# Fitting an antibody to a tRNA-binding domain

The surface this antibody covers is a patch of largely hydrophobic strands, bordered by loops bearing charged and polar side chains. It belongs to the tRNA-binding domain of methionine–tRNA ligase from Haloquadratum walsbyi. All structures and binding outcomes here are computed, with no experiments behind them.

Target: EFEELDLRVAEIIETEPIEDADKLARIVVDLGIEQRQLVAGIRQLHDLDDLIGETVVIVANLEKAEIFGVESNGMLLAAGADADLLTTREDADPGTSIQ

Starting antibody Fv: VH: EVQLVESGGGLVQPGGSLRLSCAASGFTFSSYEMNWVRQAPGKGLEWVGEILPEKHGGTTHYAESVKGRFTISRDDSKNSLYLQMNSLKTEDTAVYYCARNAPRESWSAYNYTNFDPWGQGTTVTVSS VL: DIVMTQTPLSLSVTPGQPASISCKSSQSLLHDALFRPLNWVLQKPGQSPQRLIYEISNRSSGVPDRFSGSGSGTDFTLKISRVEAEDVGVYYCMQGLDHPTFGQGTKLEIK

Predicted starting complex, target first:
Amino acid sequence: EFEELDLRVAEIIETEPIEDADKLARIVVDLGIEQRQLVAGIRQLHDLDDLIGETVVIVANLEKAEIFGVESNGMLLAAGADADLLTTREDADPGTSIQ
Amino acid sequence: EVQLVESGGGLVQPGGSLRLSCAASGFTFSSYEMNWVRQAPGKGLEWVGEILPEKHGGTTHYAESVKGRFTISRDDSKNSLYLQMNSLKTEDTAVYYCARNAPRESWSAYNYTNFDPWGQGTTVTVSS
Amino acid sequence: DIVMTQTPLSLSVTPGQPASISCKSSQSLLHDALFRPLNWVLQKPGQSPQRLIYEISNRSSGVPDRFSGSGSGTDFTLKISRVEAEDVGVYYCMQGLDHPTFGQGTKLEIK
Repeated sequence: EFEELDLRVAEIIETEPIEDADKLARIVVDLGIEQRQLVAGIRQLHDLDDLIGETVVIVANLEKAEIFGVESNGMLLAAGADADLLTTREDADPGTSIQ
Repeated sequence: EVQLVESGGGLVQPGGSLRLSCAASGFTFSSYEMNWVRQAPGKGLEWVGEILPEKHGGTTHYAESVKGRFTISRDDSKNSLYLQMNSLKTEDTAVYYCARNAPRESWSAYNYTNFDPWGQGTTVTVSS
Repeated sequence: DIVMTQTPLSLSVTPGQPASISCKSSQSLLHDALFRPLNWVLQKPGQSPQRLIYEISNRSSGVPDRFSGSGSGTDFTLKISRVEAEDVGVYYCMQGLDHPTFGQGTKLEIK
């Protein structure tokens, strides 16, 4: 159910393509009280440099995973085939809970 | 009905060239990543390469085994996918399938591959 | 490349009996239940491949509920609760995390 997912507003502060992959990027987000690294499959659908500073929504309570040797501790939310990233209309503060 | 139909297969000598076509119908072709997959006689499936929609730059990626020899292209006005095969080797003998990367049903930001549908295949034989 | 390893490579089953096929990836494919790029493809004799199961456990349209998929991390399983004659063919697991790779295939035959 929805309450089992911890959805948080975050700000992208760092992006880097994963060298051994075609579709994957390493993303660092600011959650206010902490920073998180995650792996996202958006590299072919977005200009990674344009994402720095963008307000996004992440799932914050996933188990950590290692993908291509890169630790992933969260997941970006996106809509549709273009991976249009979910955001807030007024750039809510990093760490804000979605309810 | 969503449908993919390959053509252009045949017998060719090593070092030769061949161009395969895949005709698509029943969906908005220009919106989808398209792929080629092959199957050597008596063997399993091997991904050959992909081509993204033009709105994502029309970018192509290839399996290492075919890089530099094969070129994927698309013509959205004709709902058609192409595979140009140059410098063919006997190891390229296979049935070649086109496949659509199916719509994603998850709300994650991952672009991943899941093929539906597949075409019927066209046979390429590279033999002296 | 991510290597997908299937066992067994060949399976002979009496009609009405269960079957199970294992698929193991050389690295983790999952980020929890929300992103699951592991698929199963069936190629029946003389036919092209067709998608059977996507995202580990979702049956494609028209696939009977006797087919089920499960797994996590690097270990995945396709189960057929009661094998029928029309189930013969070669089953492939496939990862779609980056550029796709396939298992070697498991040939299912009726005994």

Numbering is sequential along each chain. Antibody residues are marked VH or VL, and unmarked residues are the target's. Each variant is built on and compared with the reference, the best design so far.

## 1. VH W107Y and VH Y110D

Q: In CDR-H3, VH W107 lies against L5 and L77 and hydrogen-bonds backbone to backbone with A78. VH Y110 covers L24 and V39–G41. How do these substitutions affect predicted binding?

A: Positively, and this becomes the reference. VH Y107 keeps L77 and A78, trading L5 for M75. VH D110 covers less but hydrogen-bonds to the G41 backbone. Neither can be credited alone.

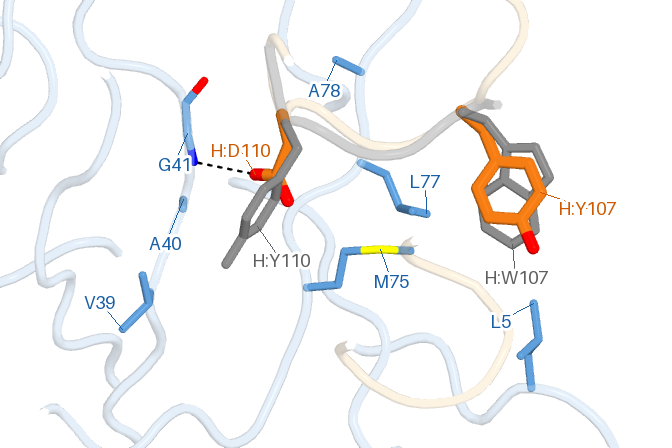
VH W107Y and VH Y110D near V39–G41, M75 and L77, with old side chains gray, new ones orange and target residues blue. Here and below, any dashes link polar atoms that lie close in one sampled model; the text goes by what most predictions agree on, which may be fewer bonds.

## 2. VH D110F and VH T113D

Q: VH D110 touches A40 and G41, while VH T113 hydrogen-bonds to K23. How would this pair change engagement?

A: It weakens predicted engagement, so the reference stays. VH F110 reaches L24 and VH D113 forms a salt bridge with K23, but hydrogen bonds from VH D110 to G41 and VH E50 to Q44 disappear, perhaps outweighing those gains.

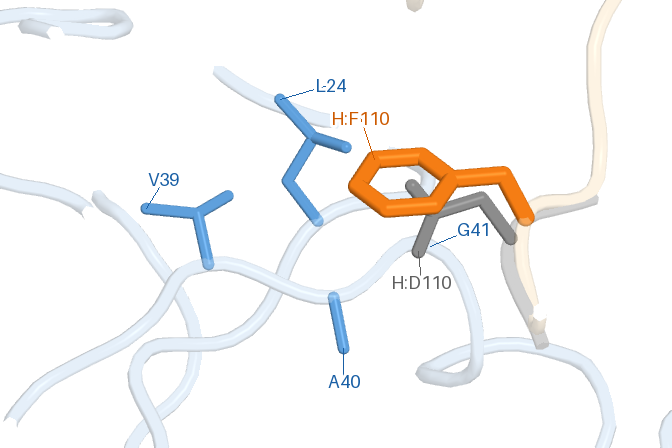
VH D110F beside L24 and V39–G41.

## 3. VL F35L

Q: VL F35, in CDR-L1, has no lasting hold on the target. What does leucine do?

A: It leaves modelled binding as is, and is not kept. VL L35 only grazes M75, probably too lightly to matter.

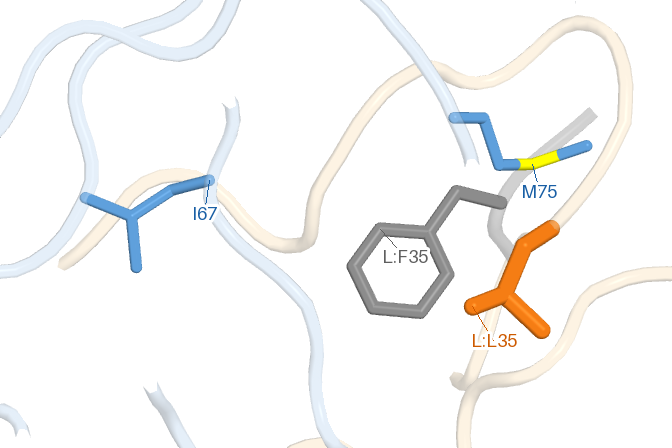
VL F35L near I67 and M75.

## 4. VH E33H, VH N111T, VL Q27V and VL D98Y

Q: VH E33 brushes Q44, and VH N111 hydrogen-bonds to K23, G41 and Q44. VL Q27 bonds to the backbone of F68, and VL D98 to that of D22 and K23. True or false: variant and reference bind about equally?

A: False; the variant is predicted to bind far worse and is dropped. VH H33 remains peripheral, VH T111 loses K23 and Q44, VL V27 lets go, and VL Y98 turns to L24, I67 and F68. The new packing seems a poor exchange for hydrogen bonds.

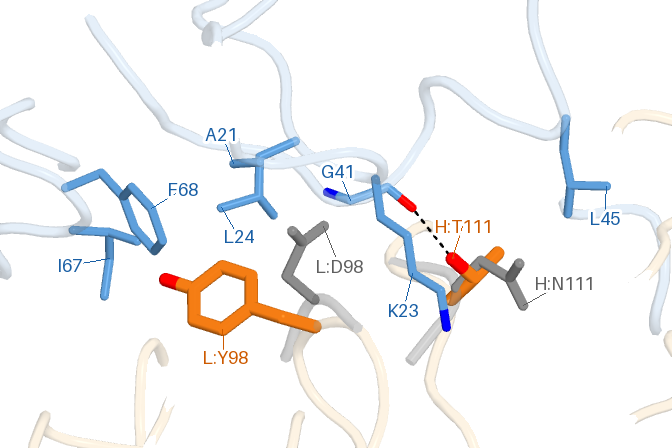
VL D98Y and VH N111T with K23, L24, G41, L45 and F68.

## 5. VH D110F

Q: VH D110 hydrogen-bonds to the G41 backbone. What happens if we go with phenylalanine alone?

A: Predicted binding gets weaker, and the reference stands. The ring spreads over L24 and V39–G41 but cannot make that bond. VH Y107 and VH S108 also lose their packing against M75, suggesting a cost elsewhere in the loop.

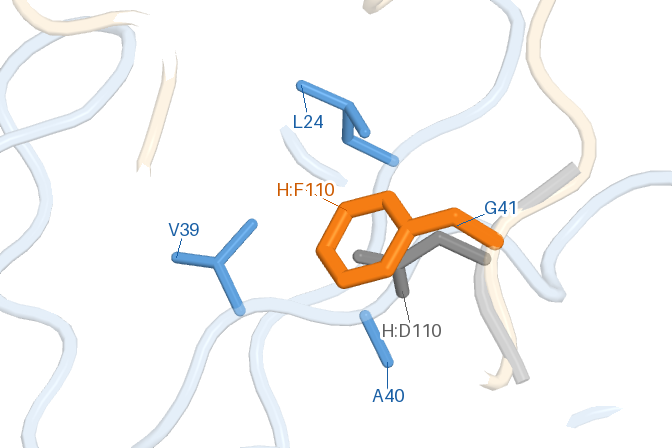
VH D110F with L24, V39, A40 and G41.

## 6. VH S108I, VH D110F, VH T113D and VL F35L

Q: VH S108 touches M75, VH D110 meets A40 and G41, VH T113 bonds to K23, and VL F35 has no stable partner. Is binding preserved, improved or reduced?

A: Improved, by prediction, and all four carry forward. VH I108, VH F110 and, lightly, VL L35 gather around M75, while VH D113 pairs with K23. Only VH S108I and VL F35L separate this from variant 2, so the phenylalanine may need suitable hydrophobic neighbours to pay off.

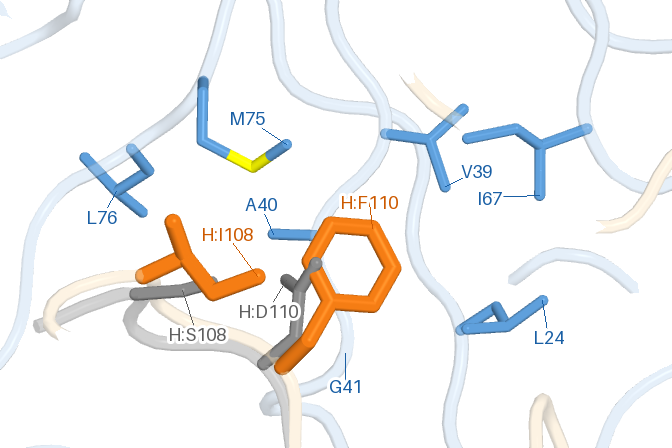
VH D110F and VH S108I with L24, V39–G41 and M75.

## 7. VL H31A

Q: VL H31 nestles among L62, A65, I67, S72 and M75, hydrogen-bonding to S72 and G74. How is binding affected by alanine?

A: Positively, in the model, giving a new reference. VL A31 has no persistent contact, but VL L30 now settles against V39 and I67, and VL Q27 also reaches I67. Removing a well-connected side chain may let its neighbours fit better.

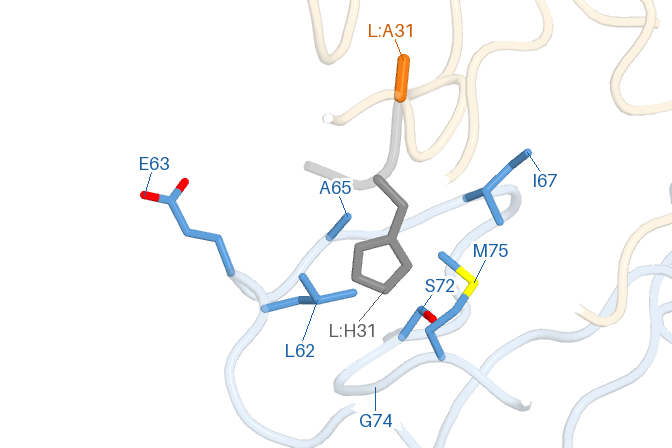
VL H31A with L62, A65, I67, S72 and M75.

## 8. VH S106M, VH I108L, VL Q27Y and VL L35Y

Q: VH S106 pairs backbones with G80, VL Q27 bonds to the F68 backbone, and VH I108 and VL L35 rest on M75. How would these substitutions change engagement?

A: They sharply weaken predicted engagement and are discarded. VH L108 and VL Y35 retain M75, and VH L108 gains a backbone bond to A78. However, VH M106 leaves G80 and VL Y27 packs without hydrogen-bonding, both plausible costs.

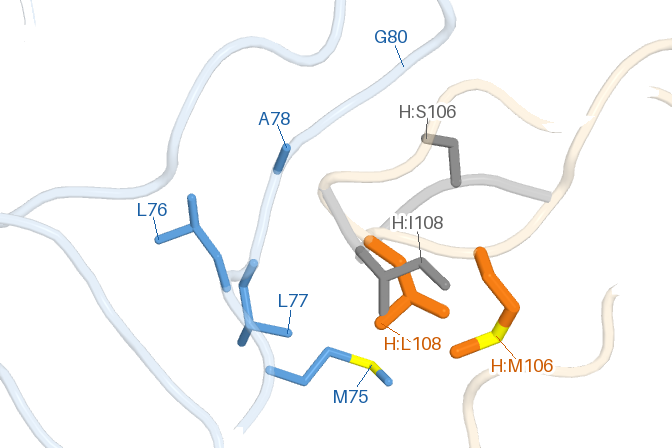
VH I108L and VH S106M along M75–A78 and G80.

## 9. VH I108Y and VH A109G

Q: VH I108 contacts M75. VH A109 sits against L76 and makes backbone bonds to G41 and L76. Briefly, how does this pair change binding?

A: It erodes predicted binding and is set aside. VH Y108 adds L77, while VH G109 keeps the backbone bonds but loses the L76 packing. VH F110 also slips off M75. The missing methyl group or the bulkier ring could be responsible.

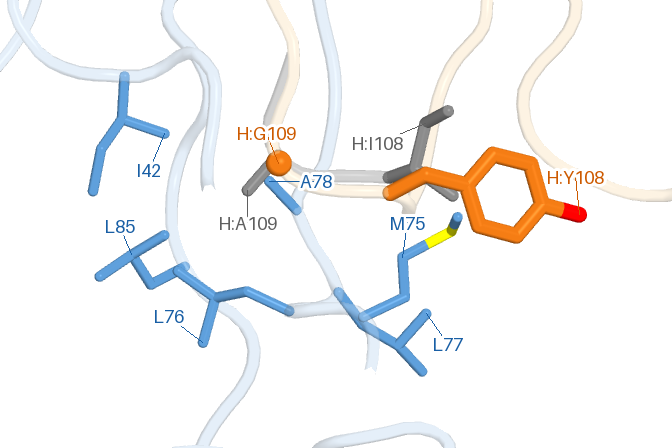
VH A109G and VH I108Y with I42 and M75–A78.

## 10. VH A109W and VL L30F

Q: VH A109 links G41 and L76, and VL L30 leans on V39 and I67. True or false: this variant binds about as well as the reference?

A: False; computed binding is far worse, so the reference holds. Both rings find more partners, with VH W109 reaching I42, L45 and A78 and VL F30 adding A65 and S72. But VH W109 loses the G41 and L76 backbone bonds, and VH Y107 its bond to A78. Bulk probably pries the loop out of place.

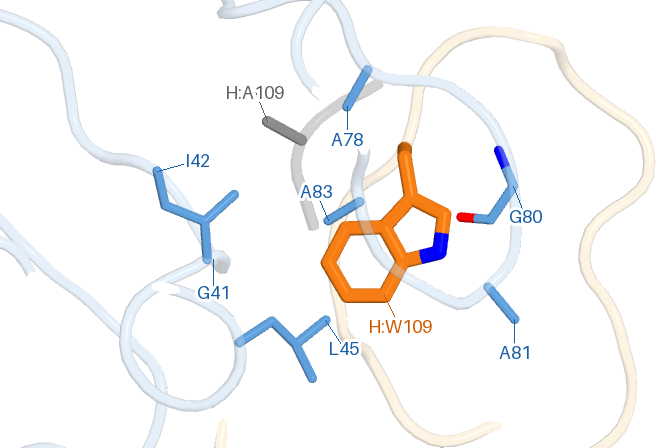
VH A109W among I42, L45, A78 and G80.

## 11. VH S106L, VH A109M, VL G96L and VL D98E

Q: VH S106 bonds to G80, and VH A109 to G41 and L76. VL G96 skims K23, and VL D98 holds the D22–K23 backbone. What happens if we change all four?

A: Predicted binding gets much weaker, and none is kept. The antibody shifts on the target. VL E98 extends to L24 and VH L106 moves to A40 and G41, while VH M109 and VL L96 find no firm contact. CDR-H3 appears to have lost its seating.

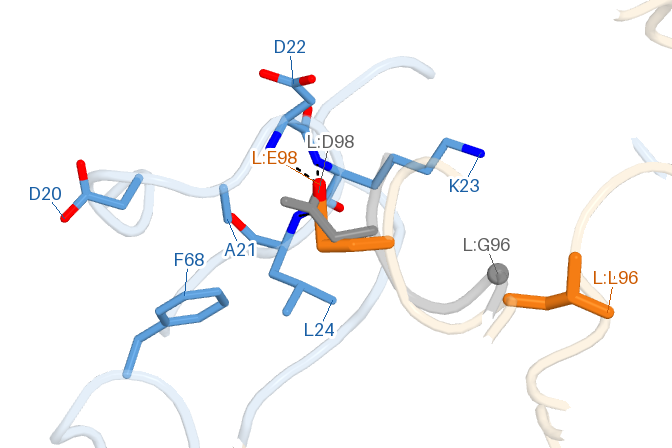
VL D98E and VL G96L beside D20–L24 and F68.

## 12. VH R104G and VH N111Y

Q: VH R104 brushes G80 and A81. VH N111 touches L45 and bonds through its backbone to K23 and G41. Is binding preserved, improved or reduced?

A: Reduced, in the prediction, leaving the reference unchanged. VH G104 disengages, and VH Y111 keeps G41 and L45 but loses K23. That lost bond, or glycine's added flexibility, may account for the drop.

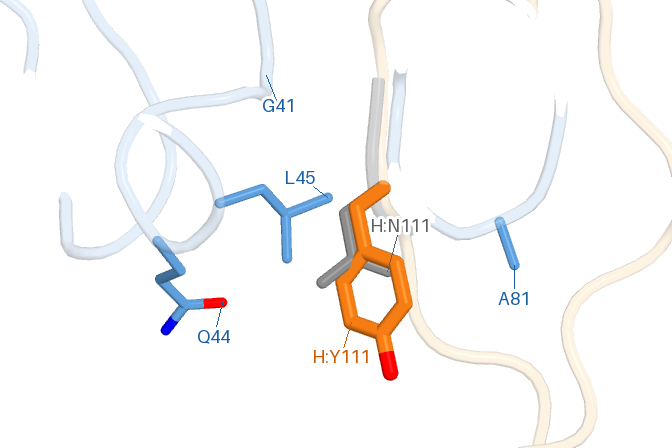
VH N111Y near G41, Q44 and L45.

## 13. VH E50W, VH F110Q, VH D113Q and VL D32W

Q: VH E50 bonds to Q44, VH F110 covers L24, V39–G41 and M75, VH D113 pairs with K23, and VL D32 grazes L62 and M75. How is binding affected by replacing them?

A: Very negatively, by prediction, so the variant is dropped. The tryptophans add packing, but VH Q110 holds only G41, and neutral VH Q113 cannot form the salt bridge. Losing hydrophobic cover and charge pairing together is a likely cause.

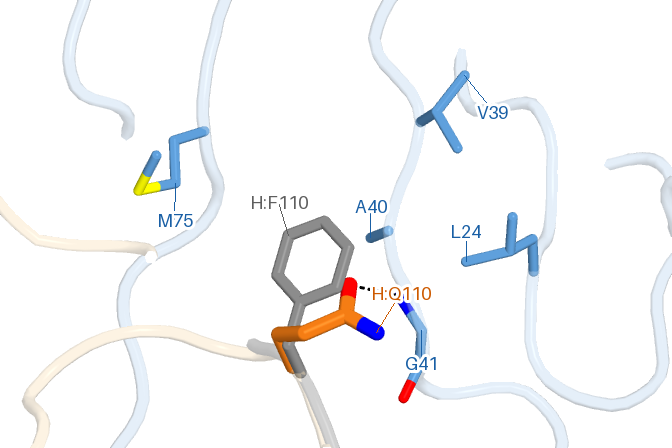
VH F110Q with L24, V39–G41 and M75.

## 14. VH H56Y

Q: In CDR-H2, VH H56 lies against L45 and hydrogen-bonds to D82. How would tyrosine change engagement?

A: It leaves predicted engagement about unchanged and is not adopted. VH Y56 makes the same contacts, presumably because both residues offer a ring and a hydrogen-bond donor.

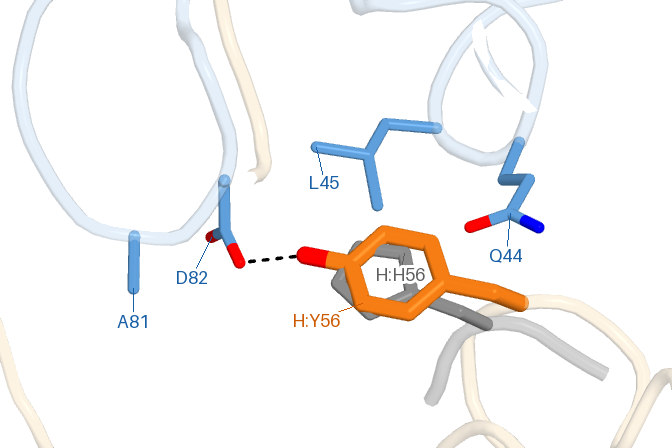
VH H56Y beside L45 and D82.

## 15. VL S28N

Q: VL S28 lightly touches A65–I67. In short, what does asparagine do?

A: It leaves expected binding as is, and the reference stays. VL N28 skims the same residues, suggesting an edge position that contributes little.

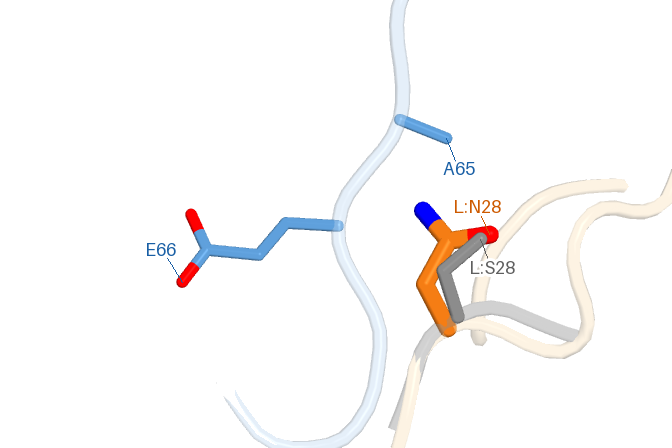
VL S28N near A65 and E66.

## The resulting design

Variant 7 is best overall, with a confidently modelled interface and far better predicted binding than the start. It carries VH W107Y, VH S108I, VH Y110F, VH T113D, VL H31A and VL F35L.

Final antibody: VH: EVQLVESGGGLVQPGGSLRLSCAASGFTFSSYEMNWVRQAPGKGLEWVGEILPEKHGGTTHYAESVKGRFTISRDDSKNSLYLQMNSLKTEDTAVYYCARNAPRESYIAFNYDNFDPWGQGTTVTVSS VL: DIVMTQTPLSLSVTPGQPASISCKSSQSLLADALLRPLNWVLQKPGQSPQRLIYEISNRSSGVPDRFSGSGSGTDFTLKISRVEAEDVGVYYCMQGLDHPTFGQGTKLEIK

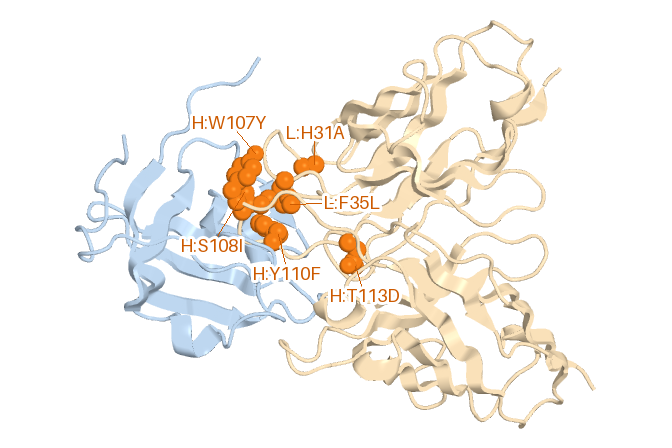
The final complex, with the target pale blue, the antibody pale orange and side chains that differ from the start as orange spheres.

## What this target wants

The predictions favor a CDR-H3 held by its backbone: VH S106 to G80, VH Y107 to A78, VH A109 to G41 and L76, and VH N111 to G41. Alanine appears to suit VH 109, since every variant replacing it fares worse, though always alongside other substitutions.

Around M75, they favor a hydrophobic cluster of VH I108, VH F110, VL L34 and VL L35, with a small residue at VL 31 that seems to let VL L30 reach V39 and I67. The rim calls for polar partners: acidic VH D113 for K23, VH E50 for Q44, basic VH K55 and a hydrogen-bonding ring at VH 56 for D82, and VL Q27 and VL D98 for exposed target backbone.

They disfavor bulk at VH 106 and VH 109, phenylalanine at VH 110 without its supporting neighbours, and trading several hydrogen bonds for extra packing.